# Mutating a minibinder against a DUF4826 protein

The target is a DUF4826 domain-containing protein from Pseudoalteromonas luteoviolacea.

Target sequence: MSNSQQQKSLQSWQREQLHVAQRYLAEKGIITNKVIEKECRILPPALAIWRLEDQKGKGYWAVSGQVPTDAVEVKVANTARDVLRHLSFQWQLKADGIMSSGIKDKTQVDFANLLVNKAHDIYAIYDNDKLWANVAS

Starting binder: SMSHEEFERKYFPALRSVRDAFDEAPPENKELAFDTAENAADYFIEQAERRGGAAARRQVREVKEIVAEVAERFREAQQ

Structure prediction before any mutation:
């Protein structure tokens, strides 16, 4: 694959991930109309972390890629890096909630296991200083 | 399900604000700002088309006109 074709493939992936993140929020009733590109972190092909705003200026973090799509209000994390620590913890809490419930089916158990596995994956990204060495903020 | 009027009241302010959001974006971010506006519009168009009817067709035309205006502003920013 040539450098030009590789760059086009990465741009196409990035555009798709933005679409996935915005759709996730829109399905929850939150229409985002602004992206704060400076605060985003794009780590193809694994992960994209988006800083988005709705029409009232309310801020959100959203993640997509080879992870469960999720979003949180901006106040829970100051940086894209901190989003990963926050979500890693939240996904483990959610998994524990599922596994501690009285009756759960196979689909719920599989989802809880996925959450734990992906929580470890994003924490490893958070913890890798080399991935964040060039990020000023 | 939400009526066409309820849907418009709830979501159209966000869609009309995409022009302002695009204009506010710095020059280096205009491409991503345009992508953001298109995605918001695509979601609305999809929901309106599911509802169908003459009201939905008018809503889709209005949203497409908004996106076309943003696209023109994007082309101008590249000059």

All structures and binding effects here are computed, not measured.

## Both binder helices and target I31 to E37

Round 1 makes binder mutations S17A, A33D and A40I. In helix 1, S17 hydrogen-bonds to target N33; in helix 2, A33 grazes target V35, and A40 target Q22, I31 and T32. With these, the binder is predicted to bind far less avidly. No reliable complex emerges; a lost hydrogen bond or crowding could contribute. The starting design remains the incumbent.

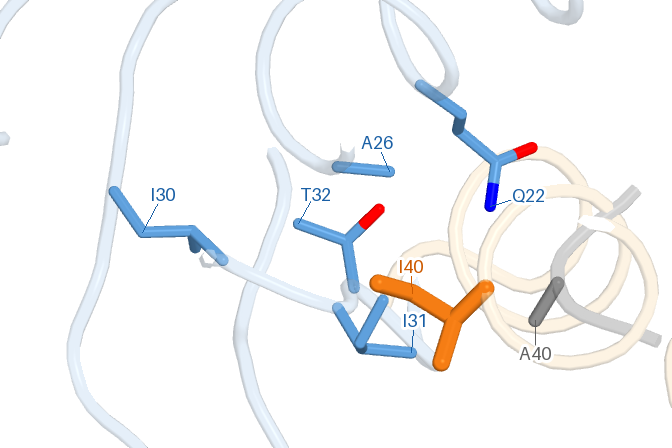
A40I on the earlier pose, with the old side chain gray, the new orange, and target residues including Q22, I31 and T32 blue. These views use one predicted model apiece and draw its polar contacts as dashes; the text goes by what most predictions agree on, which may be fewer bonds.

Round 2 tries Y11K, E24D and L32F. Y11 rests on target I31, E24 salt-bridges target K34, and L32 lies against target V35, E37 and W50. Under these mutations, predicted affinity drops sharply. The pose is uncertain, but lysine may cover the hydrophobic isoleucine less well than a ring.

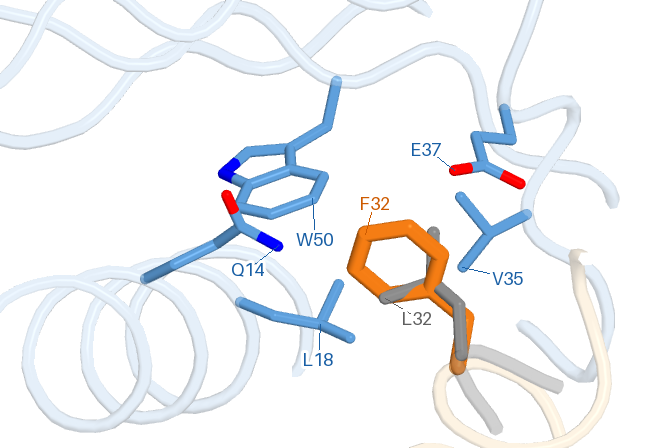
L32F beside target V35, E37 and W50.

Round 3 pairs A21H with E46Q. A21 touches target N33, and E46 salt-bridges target R23. Should both be made, recognition is expected to deteriorate greatly. New contacts are unresolved; glutamine gives up the charge pair, and histidine may fit poorly.

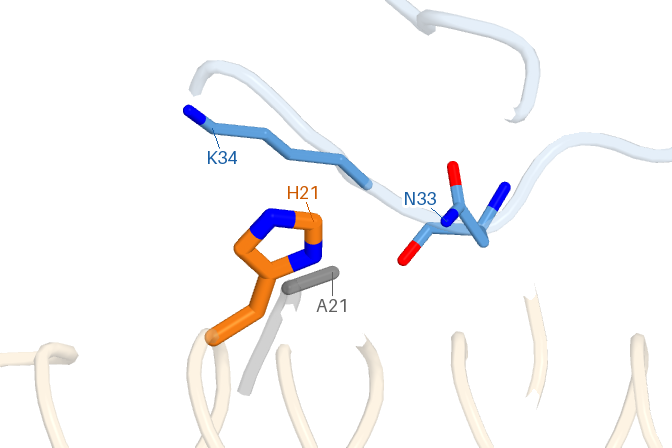
A21H beside target N33 and K34.

Round 4 makes Y11H and E46R, replacing the partners of target I31 and R23. With this pair, modelled binding is much weaker. No dependable pose results, though arginine would plausibly repel target R23.

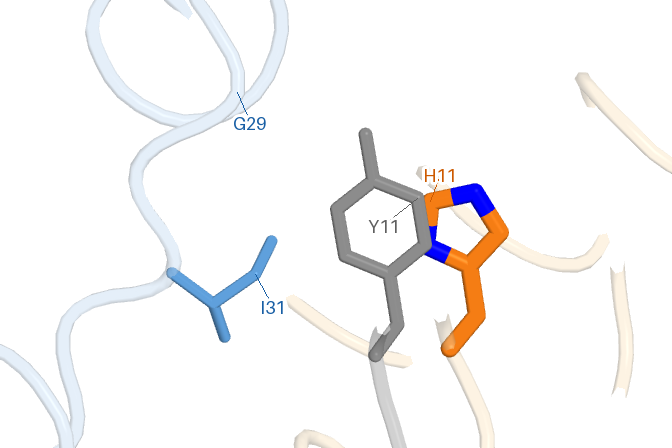
Y11H beside target G29 and I31.

## The target's V35 patch and R23

Round 5 combines A14Q, L32Y and N39Q. A14 sits against target I31 and Q55, L32 covers the target's V35 patch, and N39 hydrogen-bonds to target H19 and Q22. Under these, computed affinity falls steeply. Placement is uncertain; all three side chains grow and may overfill their sites.

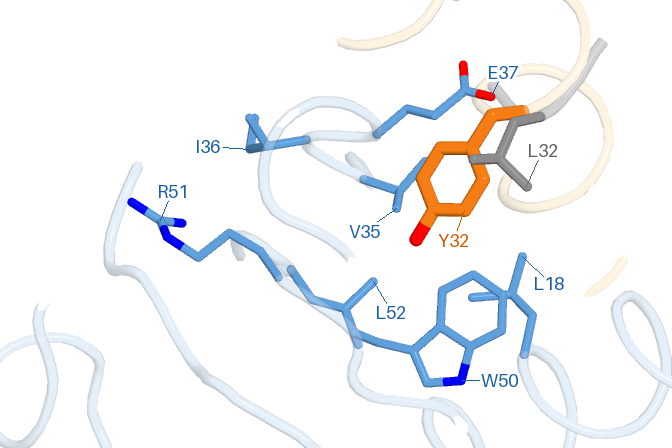
L32Y on the earlier pose, near target V35, E37 and W50.

Round 6 tries L32I and E46S, at the contacts with target V35 and R23. Should both be made, recognition is predicted to deteriorate. The model settles on no clear pose. Serine cannot keep the salt bridge, and isoleucine's branching may pack differently.

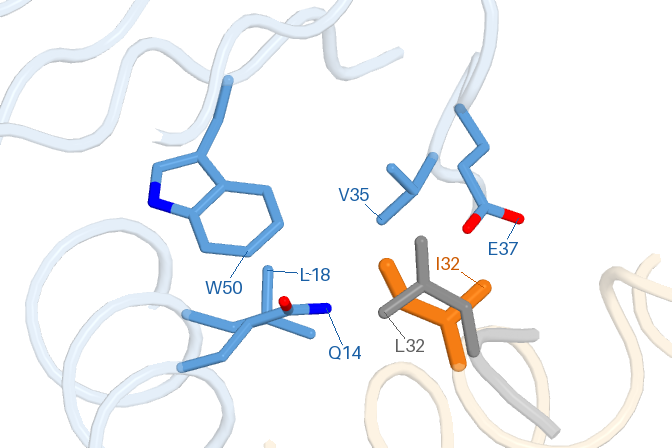
L32I beside target V35, E37 and W50.

Round 7 makes F12L, A14V and L32F. F12 has no lasting target contact, A14 meets target I31 and Q55, and L32 meets the target's V35 patch. With these, the binder is predicted to bind less avidly. Contacts cannot be assigned, but extra bulk at 14 or 32 is a possible cause.

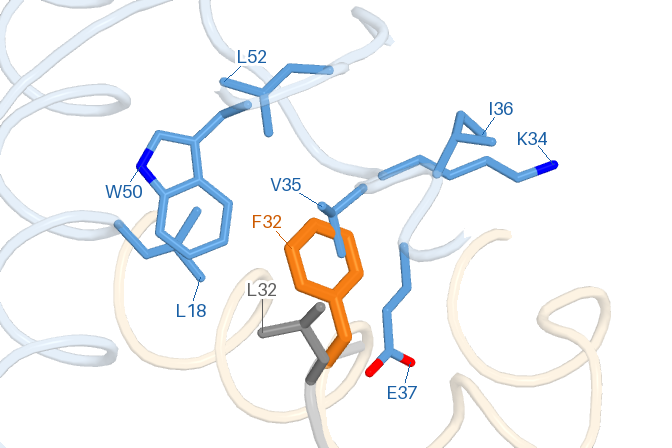
L32F on the earlier pose, near target V35, E37 and W50.

Round 8 applies E24L and E46K to the glutamates paired with target K34 and R23. Under these, predicted affinity goes far down. The complex is poorly defined; both salt bridges are presumably lost, with lysine adding repulsion.

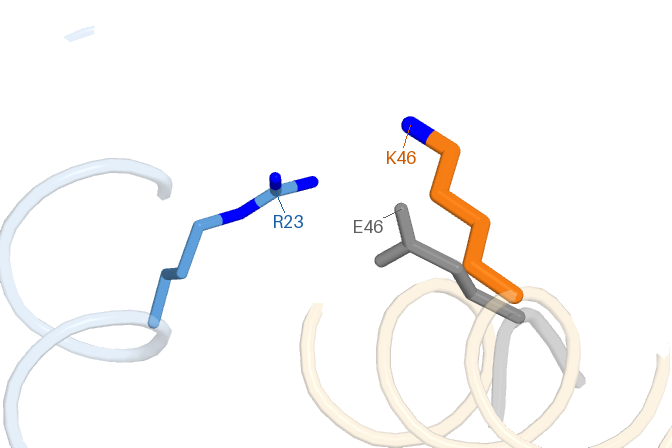
E46K beside target R23.

Round 9 tries S17K, L32G and E46K, changing partners of target N33, V35 and R23, respectively. Should these be made, modelled recognition will deteriorate severely. No trustworthy pose appears. Glycine offers no side chain for packing and can destabilize a helix, which may compound the charge reversal. The starting design is still the incumbent.

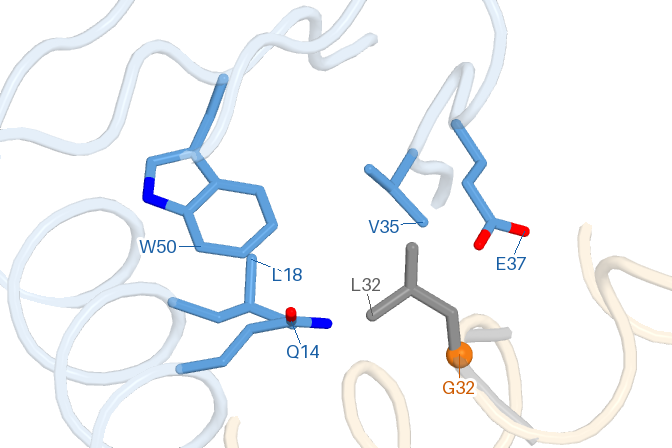
L32G on the earlier pose, near target V35, E37 and W50.

## Around target Q22, N33 and E37

Round 10 combines A21N, D23L and T36V. A21 touches target N33, and D23 has no regular partner. T36 lies against target Q22, N33 and K34, with a backbone hydrogen bond to that glutamine. With these, the binder is predicted to bind far more avidly, and becomes the incumbent.

N21 now hydrogen-bonds to the backbone of target N33 and touches target K34. V36 keeps the backbone bond and trades contact with target K34 for V35. Binder S17 and V18 settle against target N33, and A14 swaps packing on target Q55 for a backbone hydrogen bond. The E24 salt bridge disappears, as does N29's packing against target E37. An amide satisfying the strand's backbone and a nonpolar valine beside it plausibly help, though neither is tested alone.

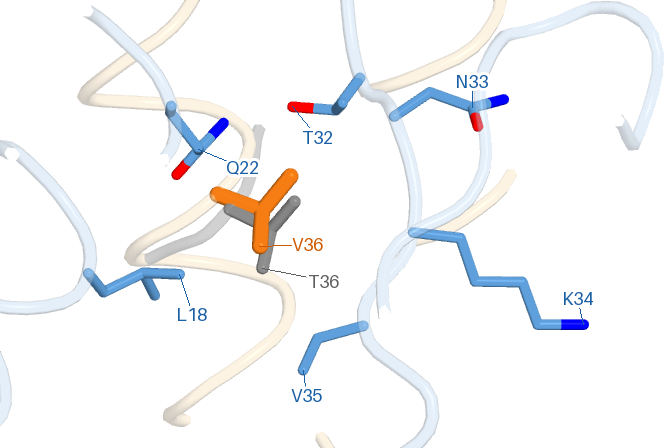
T36V among target Q22, N33, K34 and V35.

Round 11 makes E38P, N39M and A40V. E38 has no persistent contact, N39 hydrogen-bonds to target H19 and Q22, and A40 brushes target Q22. Under these, computed affinity plunges, so the incumbent stays. The pose is unresolved; proline may distort helix 2, and methionine cannot replace the amide's hydrogen bonds.

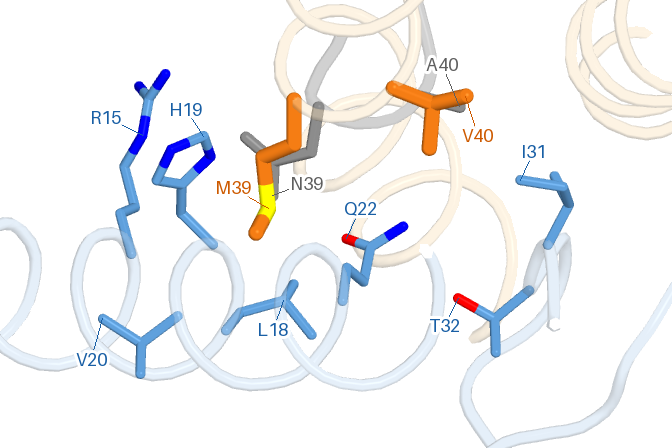
N39M and A40V on the earlier pose, near target H19, Q22 and I31.

Round 12 pairs N29K with F74L. N29 only skims target E37, and F74, in helix 3, has no lasting target contact. Should both be made, recognition is expected to improve, and both join the incumbent. K29 still only skims target E37, L74 gains no partner, and binder Y43 picks up packing against target E27. Lysine near a glutamate may be favorable, but the contacts do not clearly explain the gain.

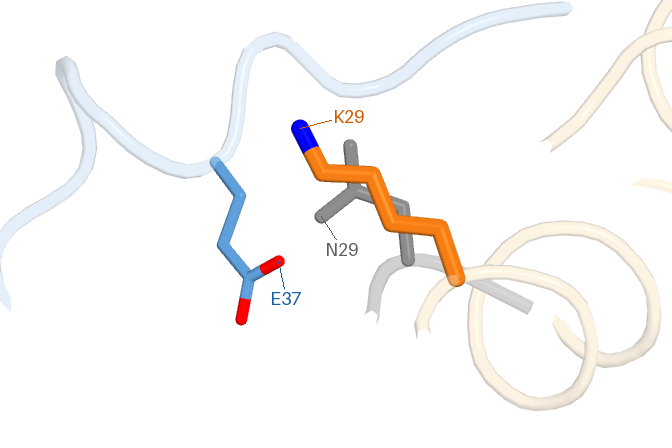
N29K beside target E37.

## The target's A26 helix, I31 loop and adjoining strand

Round 13 tries V36Q, Y43I and R50E. V36 nestles against target Q22, N33 and V35. Y43 covers target A26, E27 and I31 and hydrogen-bonds to that alanine's backbone, while R50 sits near the like-charged target R23. With these, the binder is expected to bind far less avidly, and none is kept. No firm pose emerges; disrupted packing at 36 or 43 may outweigh any relief of repulsion.

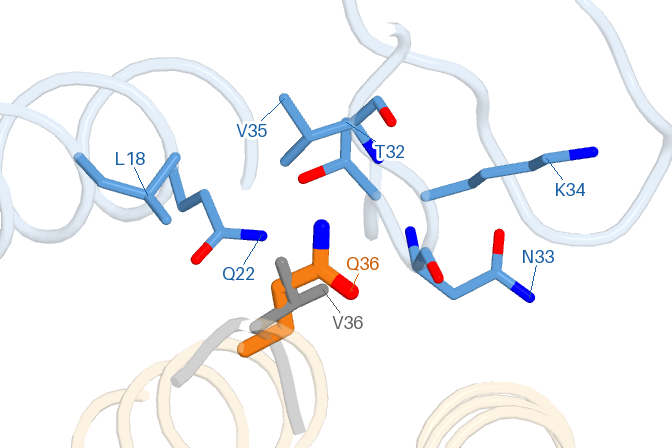
V36Q among target Q22, N33 and V35.

Round 14 makes P13L and N21D. P13 grazes target Q55, and N21 bonds to the backbone of target N33. Under this pair, predicted affinity falls sharply, leaving the incumbent unchanged. New contacts are uncertain. Aspartate lacks asparagine's side-chain hydrogen-bond donor, a plausible cause, although P13L may contribute.

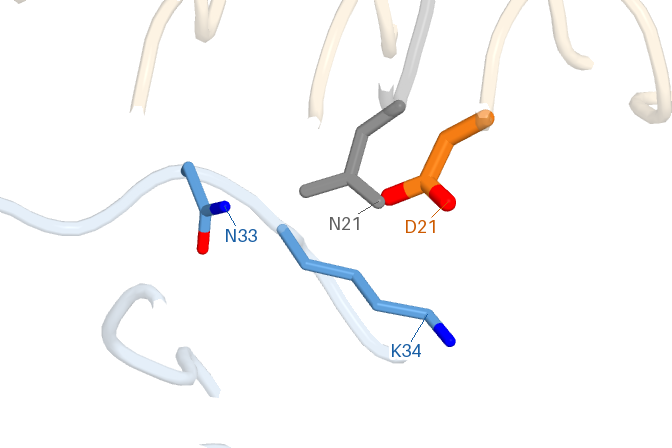
N21D beside target N33 and K34.

Round 15 combines A14R, D35Q and Y43R. A14 meets target I31 and Q55, D35 leans on target R15, and Y43 spans target A26, E27 and I31. Should these be made, computed recognition will deteriorate greatly, so the incumbent stands. The binder cannot be placed reliably; arginine may be too large at 14 and a poor substitute for the ring at 43.

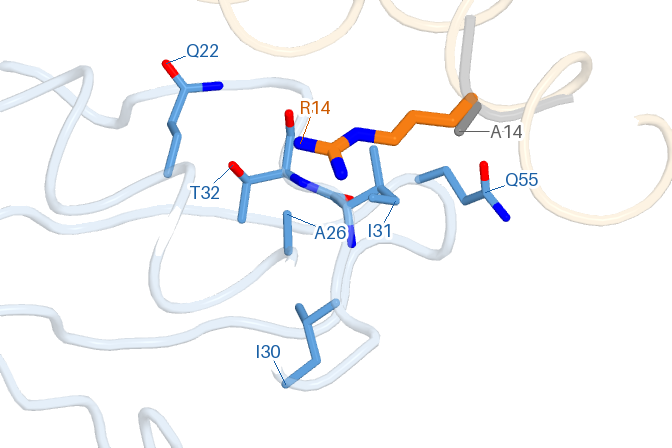
A14R on the earlier pose, near target I31, T32 and Q55.

Round 16 tries K10R, V18A and F44I. K10 has no regular partner, V18 touches target N33, and F44 touches target I31. With these, the binder is predicted to bind more avidly, and all three are kept. A18 still meets target N33, while R10 and I44 make no lasting target contact. A14 adds a backbone hydrogen bond to target N33 and packing on target Q55, and V36 regains target K34; binder E31 loses a salt bridge to target R15. Smaller side chains may let helix 1 sit closer, but no mutation is isolated.

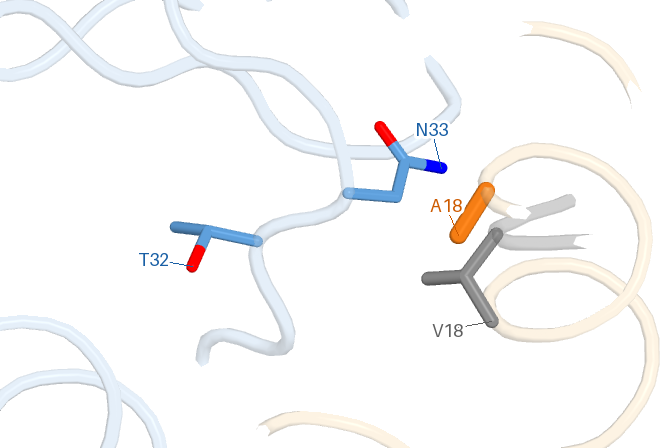
V18A beside target T32 and N33.

## The whole interface

The best design carries K10R, V18A, A21N, D23L, N29K, T36V, F44I and F74L, and is predicted to bind far better than the start.

Final binder: SMSHEEFERRYFPALRSARDNFLEAPPEKKELAFDVAENAADYIIEQAERRGGAAARRQVREVKEIVAEVAERLREAQQ

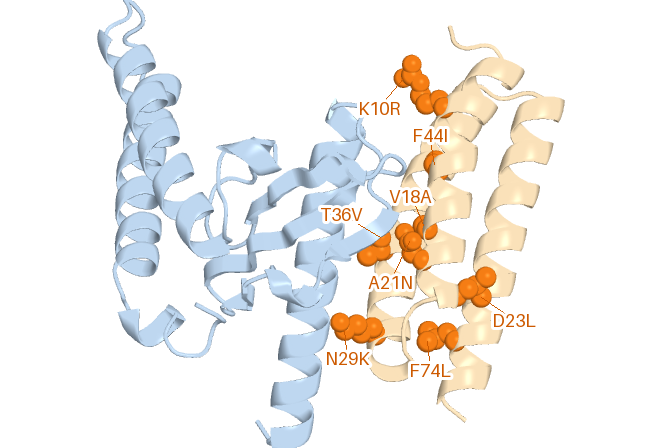
The final complex, with the target pale blue, the binder pale orange and mutated side chains as orange spheres.

In binder helix 1, the predictions favor Y11 against target I31, small residues at 14 and 18, and neutral hydrogen-bonding S17 and N21 facing target N33. In helix 2, they favor aliphatic L32 and V36 against target V35, the N39 amide at target H19 and Q22, and the Y43 ring over target A26 and I31. Acidic side chains complete the modelled interface: D35 and E38 pair with target R15, and E46 with target R23.

The predictions disfavor bulk at 14, aspartate at 21, replacing L32, N39 or Y43, proline within helix 2, and removing or reversing the charge at 46. Because every round changes several residues, each preference remains an inference.